Substitutions in an antibody Fv modeled against chorismate mutase

The target was chorismate mutase from Actinomycetes: MSGTLRAVRGGTGVGGDTREAVAEATVRLVRELVDANRLAPADVECLWFTVTPDLTAEIPPLALRESRLLDVPMLCAAEPDWDGQAPHTIRVMALARLDGRREPRHVYLEGAGPQRP

The starting Fv, with heavy (HC) and light (LC) chains each numbered sequentially, was: VH: EVQLQESGPSLVKPSQTLSLTCSVTGDSILYRSWSWIRKFPGNKLEYMGYIFLKSYTYYHPSLKSRISITRDTSKNQYYLQLNSVTTEDTATYYCASYGLAVWGAGTTVTVSS VL: DIVLTQSPATLSVTPGDSVSLSCRASQSIDFNLHWYQQKSHESPRLLIKYVDILLSGIPSRFSGSGSGTDFTLSINSVETEDFGMYFCQQSIQLPYTFGGGTKLEIK

The two are predicted to dock like this:
């Protein structure tokens, strides 16, 4: 297993606060993050998720495990409720081994790009 | 390896409902999003929508009042229903896997009196 | 909706030529741009995902570049089996949209 351990970030807007909407958005975000970075499952060490406070119906780690896309250690936390908060957003950080010559490709879907780096 | 195949009528009359079936082999439709796309005469492609899990769907806004995508997991099939068709709905209809990575062969549907 | 504009509409070349096909987005789509080939009487075939990642089995003469709003598909030394339609597609937001296509044809 070769590669440099790097942090890869991502995020996506979610269509609504339902179990299915959180599940679909999570699976799509992780799939695109993995694909954009040419990652095999063995390249991903762990995933950290956050959800905005207005997402209460499901947590991304449970959705991802049900999907069988990845089986890695995961955590999920709620984001603080603050005035700059984007609504209905899932964010992720993956700790993954990339080819040492590649920069991480951070994946932002459905308008979820960071307001600052 | 995932394979998809569309089936249904090739001719539908205006104002009727177009109904198509996508049969999927090589993967379960249960855990991913499964899409419908159509290609109009003149090579314009339009993403129509997807189904995920039991009943979570996304539909193109222009079709939202007329489109329904459903599934039957016991048959590993999902379905397109487009109501109140007009001649502008004449197109080749494709089903496609998540990420639009694998497409069915396509089925041409003509809407004509 | 995000509009993808492909140019040229038609590109006539002789086998062995090298060509570039353009896709321009109406707003930034980061790296979420994918290329498809569709030959006569076939369904679309995904060639390149995320700008520059070739799918397994795609010849190395195909390559992609760009980011943000301007993207290019390049074919180095066109072969006879490469003639057909090429479409770009964005996946940054729903609805997914496709470009109008470039027809690559023999001169």

All structures and binding effects described here came from prediction, and none was measured.

The modeled complex suggested that LC I92P with LC Y96R, both in CDR-L3, greatly loosened binding relative to the parent sequence. Ile92 had made a backbone hydrogen bond with target Glu110, while Tyr96 only grazed target Arg28 and Glu32. The candidate could not be placed reliably. Proline lacks an amide hydrogen and restricts the backbone, so it may have disrupted that pairing.

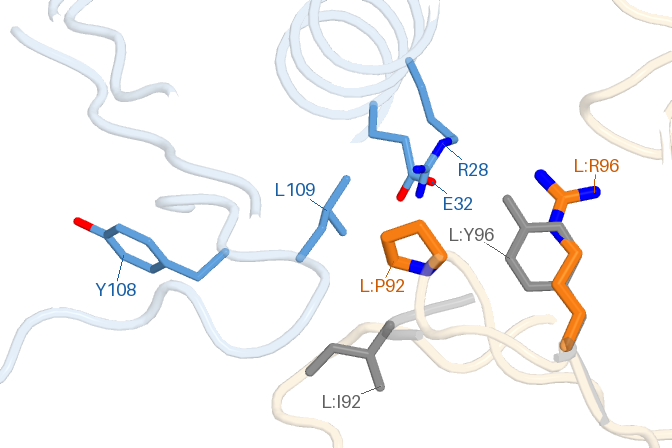
LC I92P and Y96R are overlaid on the parent pose near target Arg28, Glu32, Tyr108 and Leu109, with old side chains gray, new ones orange and target residues blue. Each close-up shows one of several predicted models, with close polar atoms joined by dashes; the discussion ignores those that don't recur across predictions.

The HC F52N, LC Y50F variant showed much poorer predicted binding and no dependable pose. HC Phe52 in CDR-H2 had rested against target Ala23 and Glu24, and LC Tyr50 in CDR-L2 had hydrogen-bonded to target Glu32. Asparagine offers less nonpolar surface and phenylalanine lacks the hydroxyl, so either loss could have mattered.

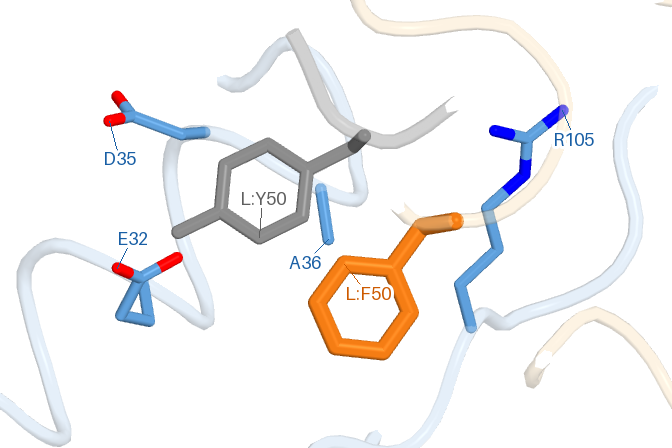
LC Y50F is shown with target Glu32, Asp35, Ala36 and Arg105.

Incorporating HC Y31F and LC L94T was predicted to boost affinity. In CDR-H1, the ring at 31 shifted from target Arg68 to Glu66 and Ser67. In CDR-L3, Thr94 kept leucine's backbone hydrogen bond to target Glu110 and added another through its hydroxyl, a good partner for a carboxylate. HC Lys54, Ser55 and Tyr56 gained hydrogen bonds to target Glu20, although LC Ser91 lost one to target Glu32. Both substitutions entered the parent sequence, their separate contributions unknown.

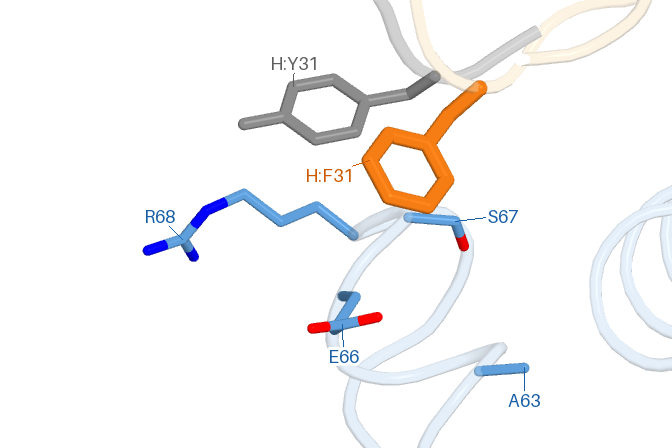
HC Y31F is shown with target Ala63, Glu66, Ser67 and Arg68.

For the binder carrying HC Y50F and LC F31I, predicted association was strongly disfavored relative to the parent sequence. HC Tyr50 had hydrogen-bonded to target Glu24, and LC Phe31 in CDR-L1 had lain against target Arg105. No reliable pose emerged, perhaps because the candidate lacked both the hydroxyl and a flat ring suited to lying along arginine.

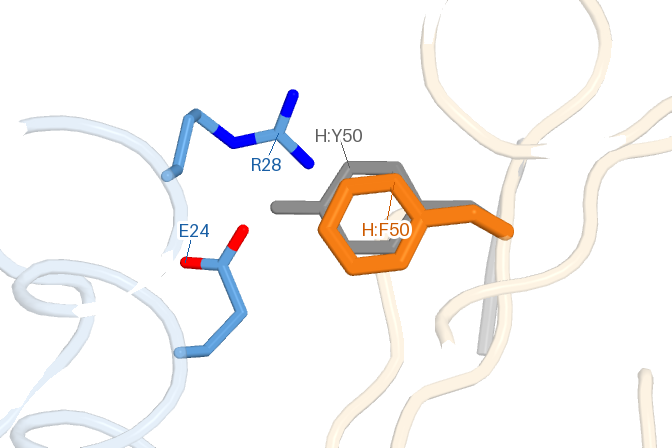
HC Y50F is overlaid on the parent pose beside target Glu24 and Arg28.

Modeling suggested that HC K54N with HC S55G loosened binding. Both CDR-H2 residues had hydrogen-bonded to target Glu20. Asn54 still reached that residue's backbone, but Gly55, with no side chain, made no lasting contact. HC Leu53 also left Glu20, and HC Phe31 left target Glu66 and Ser67, so the loosening seemed to extend beyond the substituted loop.

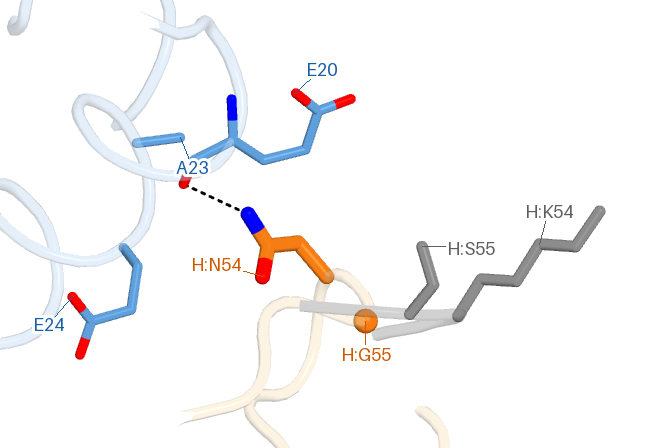
HC K54N and S55G are shown near target Glu20, Ala23 and Glu24, with the parent overlaid on the new pose.

The HC S55N, HC Y98A variant showed far poorer predicted binding. Ser55 had bonded to target Glu20, and Tyr98 in CDR-H3 had leaned on target Arg31. Alanine would offer that long side chain little to rest against, but without a trustworthy pose the cause remained uncertain.

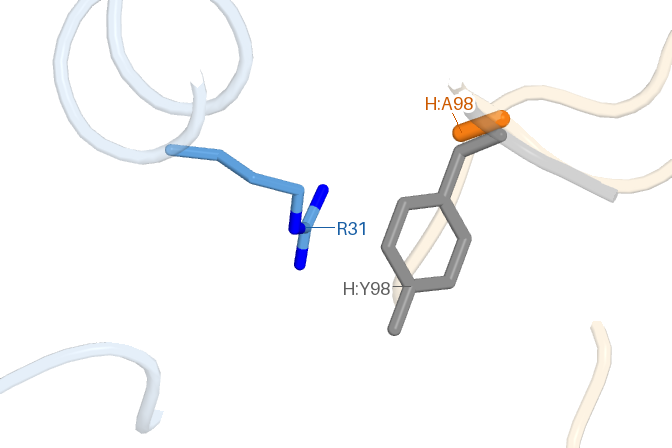
HC Y98A is overlaid on the parent pose beside target Arg31.

Incorporating HC Y98D and LC L55V raised predicted affinity. Asp98 preserved the contact with target Arg31 and added a salt bridge. HC Arg32 no longer sat close to that like charge, instead bonding to the backbone of target Ser67 and touching Leu69, while LC Asn32 gained a hydrogen bond to target Glu32. LC position 55 made no sustained contact before or after, making aspartate the likelier contributor. Both substitutions were carried into the parent sequence.

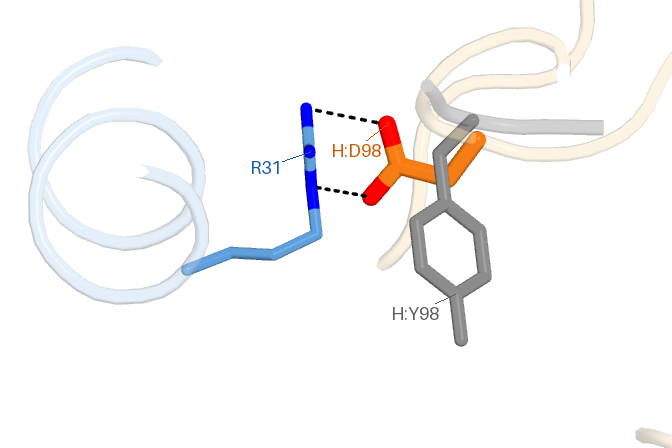
HC Y98D is shown with target Arg31.

With HC Y56R and LC D52E, association was predicted to be strongly disfavored. Arg56 retained tyrosine's contacts with target Glu20, Ala21 and Glu24 and added a salt bridge to Glu24. In CDR-L2, however, Asp52 had bridged target Arg38 and Arg105, whereas the longer glutamate engaged only Arg105. LC Asn32 also lost its bond to target Glu32. Matching charge alone evidently did not ensure a good fit.

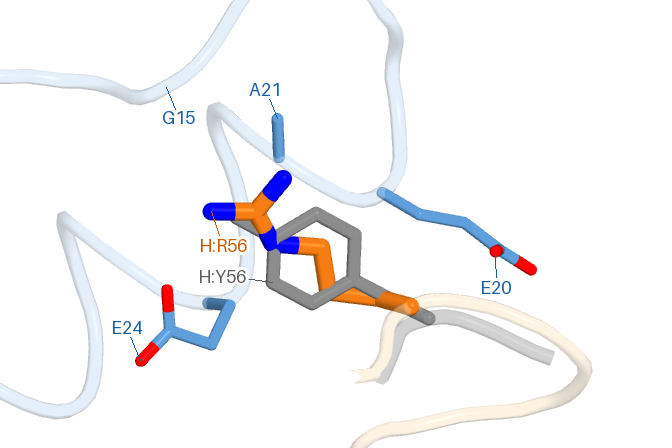
HC Y56R is shown with target Gly15, Glu20, Ala21 and Glu24.

The model suggested that HC F31H with LC T94V left binding essentially unchanged, and the parent sequence was retained. Histidine lay against target Glu66 and Ser67 as phenylalanine had. Valine, shaped like threonine but lacking its hydroxyl, kept only the backbone bond to target Glu110, and HC Lys54 lost its bond to target Glu20. The threonine hydroxyl therefore appeared dispensable here.

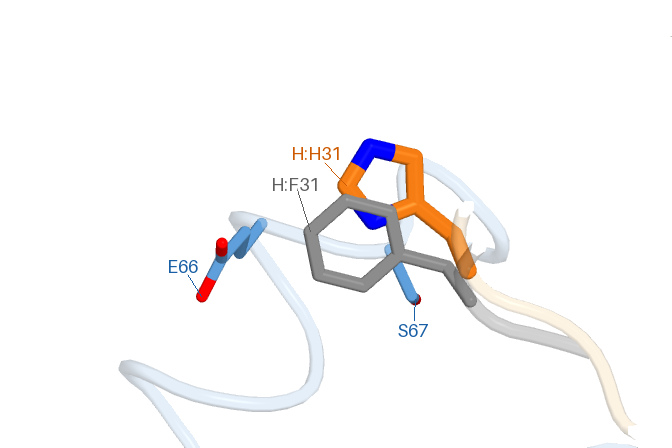
HC F31H is shown with target Glu66 and Ser67.

The HC Y50T, LC S91Y variant showed much poorer predicted binding and adopted a different pose. Threonine, probably too short, lost tyrosine's hydrogen bond and packing with target Glu24. Ser91 in CDR-L3 had lightly touched target Glu32 and Leu109, whereas Tyr91 brushed Tyr108 and Glu110. Its bulk may have helped displace the binder.

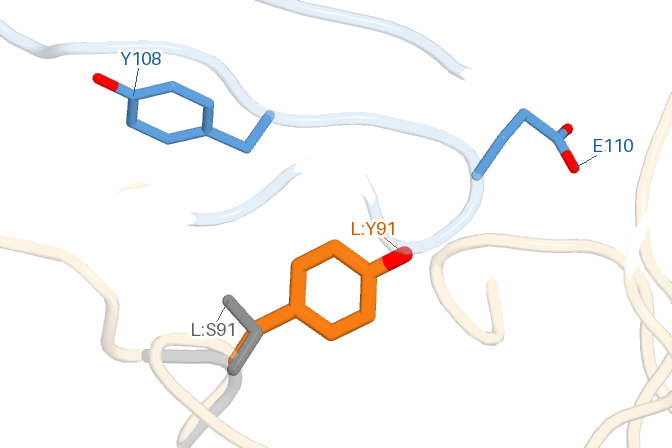
LC S91Y is shown near target Tyr108 and Glu110, with the parent overlaid on the new pose.

Incorporating HC D98Q and LC S91W was expected to reduce affinity sharply, and the candidate had no credible pose. Neutral glutamine could not reproduce the salt bridge to target Arg31. Tryptophan again put a large ring in place of the small Ser91, suggesting crowding there, although neither substitution was tested alone.

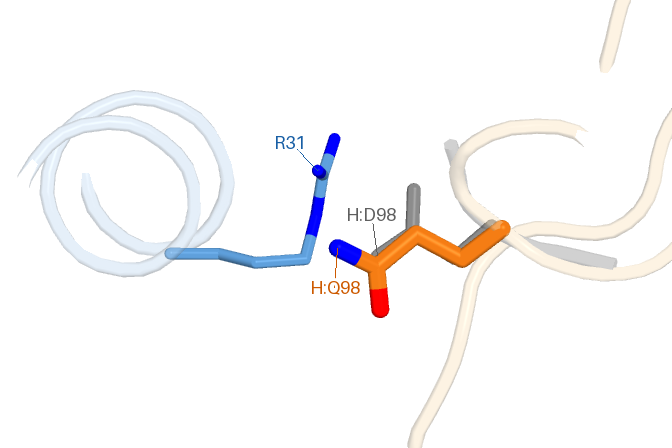
HC D98Q is overlaid on the parent pose beside target Arg31.

For the binder carrying LC F31Y and LC Y50E, computed association was heavily disfavored, and its placement was uncertain. Phe31 had contacted target Arg105, while Tyr50 had covered target Glu32, Asp35 and Ala36. Glutamate removed that ring and would put a negative charge beside two acids, a plausible source of repulsion.

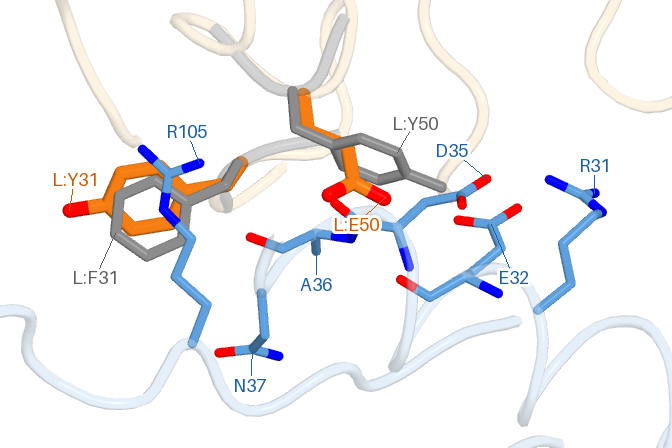
LC Y50E and F31Y are overlaid on the parent pose near target Arg31, Glu32, Asp35, Ala36 and Arg105.

The modeled complex suggested that HC S55E with HC G99D did not appreciably change binding, so the parent sequence stood. Glu55 bonded to target Glu20 through its backbone, replacing serine's side-chain bond. Asp99 in CDR-H3, like glycine, scarcely reached target Arg31 and formed no salt bridge. LC Phe31 gained contact with target Val107, while HC Arg32 lost target Ser67 and Leu69 and HC Phe52 lost target Val27.

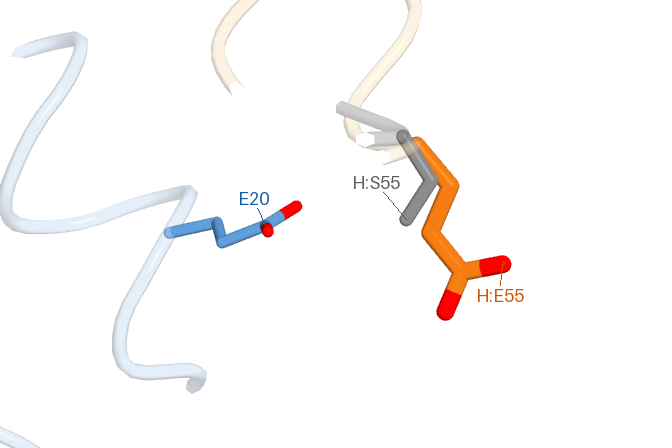
HC S55E is shown with target Glu20.

The HC S55P, LC Y50I variant showed far poorer predicted binding. Proline, which cannot donate a hydrogen bond, lost contact with target Glu20. Ile50 still touched target Asp35 and Ala36 and kept the backbone bond to Arg105, but gave up both packing and hydrogen bonding with Glu32. Losing these two acidic anchors may explain the decline, and HC Arg32 also released target Ser67 and Leu69.

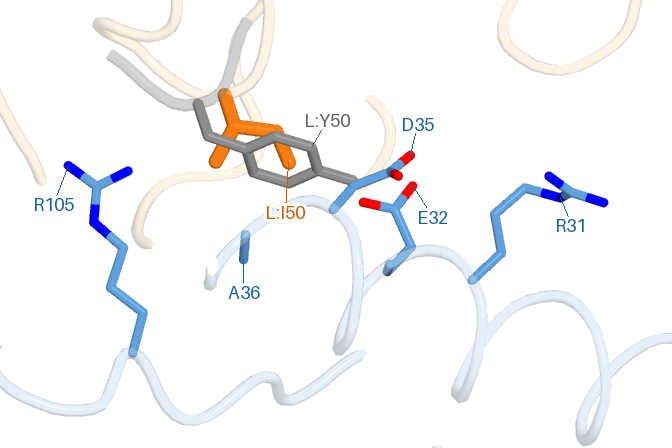
LC Y50I is shown with target Arg31, Glu32, Asp35, Ala36 and Arg105.

Incorporating HC Y56F and HC D98N lowered predicted affinity. Phe56 preserved tyrosine's contacts with target Glu20, Ala21 and Glu24. Asn98, similar in size to aspartate but neutral, still touched target Arg31 without the salt bridge. HC Arg32 and LC Asn32 also lost the contacts that had arrived with Asp98, further suggesting that its charge mattered.

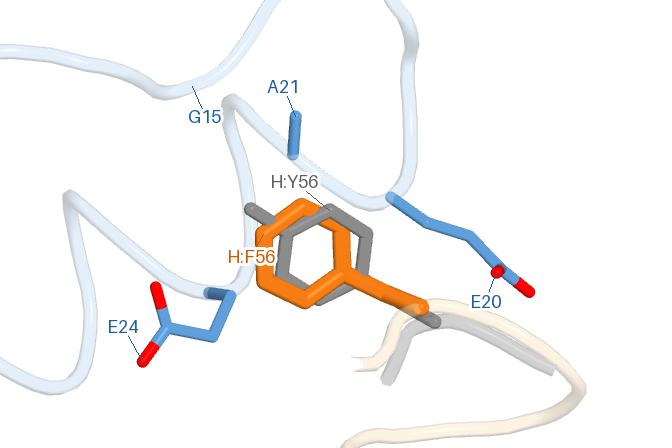
HC Y56F is shown with target Gly15, Glu20, Ala21 and Glu24.

For the binder carrying HC F31Y and HC G99L, predicted association was on par with the parent sequence, which was kept. Tyr31 added a hydrogen bond to target Glu66, and Leu99 settled against target Arg31 and Glu32. However, HC Arg32 left target Ser67 and Leu69 and moved back beside the positive Arg31, possibly canceling those gains.

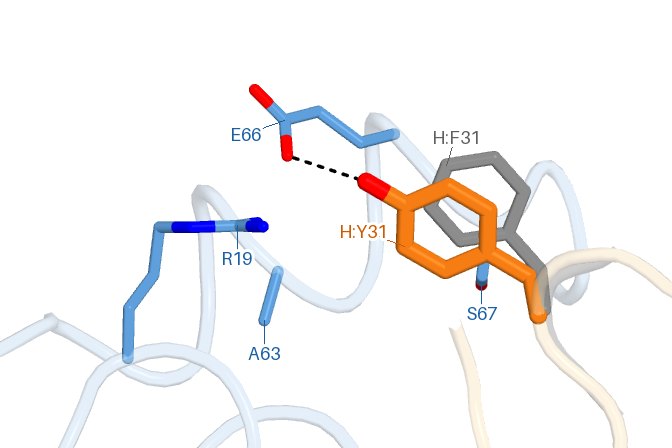
HC F31Y is shown with target Arg19, Ala63, Glu66 and Ser67.

The best design carried HC Y31F, HC Y98D, LC L55V and LC L94T. It had a confidently modeled interface and was predicted to bind far better than the starting Fv.

Its sequence was: VH: EVQLQESGPSLVKPSQTLSLTCSVTGDSILFRSWSWIRKFPGNKLEYMGYIFLKSYTYYHPSLKSRISITRDTSKNQYYLQLNSVTTEDTATYYCASDGLAVWGAGTTVTVSS VL: DIVLTQSPATLSVTPGDSVSLSCRASQSIDFNLHWYQQKSHESPRLLIKYVDILVSGIPSRFSGSGSGTDFTLSINSVETEDFGMYFCQQSIQTPYTFGGGTKLEIK

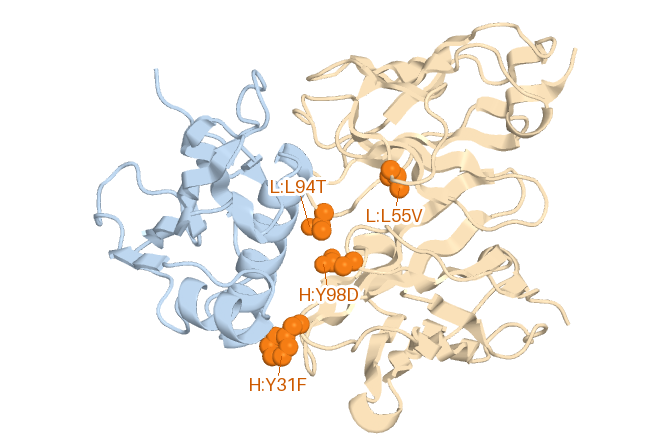
The whole final complex is shown with the target pale blue, the binder pale orange and side chains differing from the start as orange spheres.

Because substitutions came in pairs, preferences at single positions remained inferences. The predictions favored tyrosines at HC 50 and LC 50, supplying rings and hydrogen bonds to target Glu24 and Glu32. They favored aspartate at HC 98 opposite target Arg31, and at LC 52 between target Arg38 and Arg105. The best design also held aromatic rings at HC 52 and 56 against the helix bearing target Glu20 through Val27, and at LC 31 against target Arg105. Hydrogen bonds ran from HC 54 through 56 to target Glu20, and from the backbone of LC 92 and 94 to target Glu110.

The models tolerated phenylalanine, histidine or tyrosine at HC 31, threonine or valine at LC 94, serine or glutamate at HC 55, and larger residues at HC 99. They disfavored candidates that replaced either Tyr50, neutralized HC Asp98, lengthened LC Asp52, put arginine at HC 56 or a large ring at LC 91, or introduced proline at HC 55 or LC 92.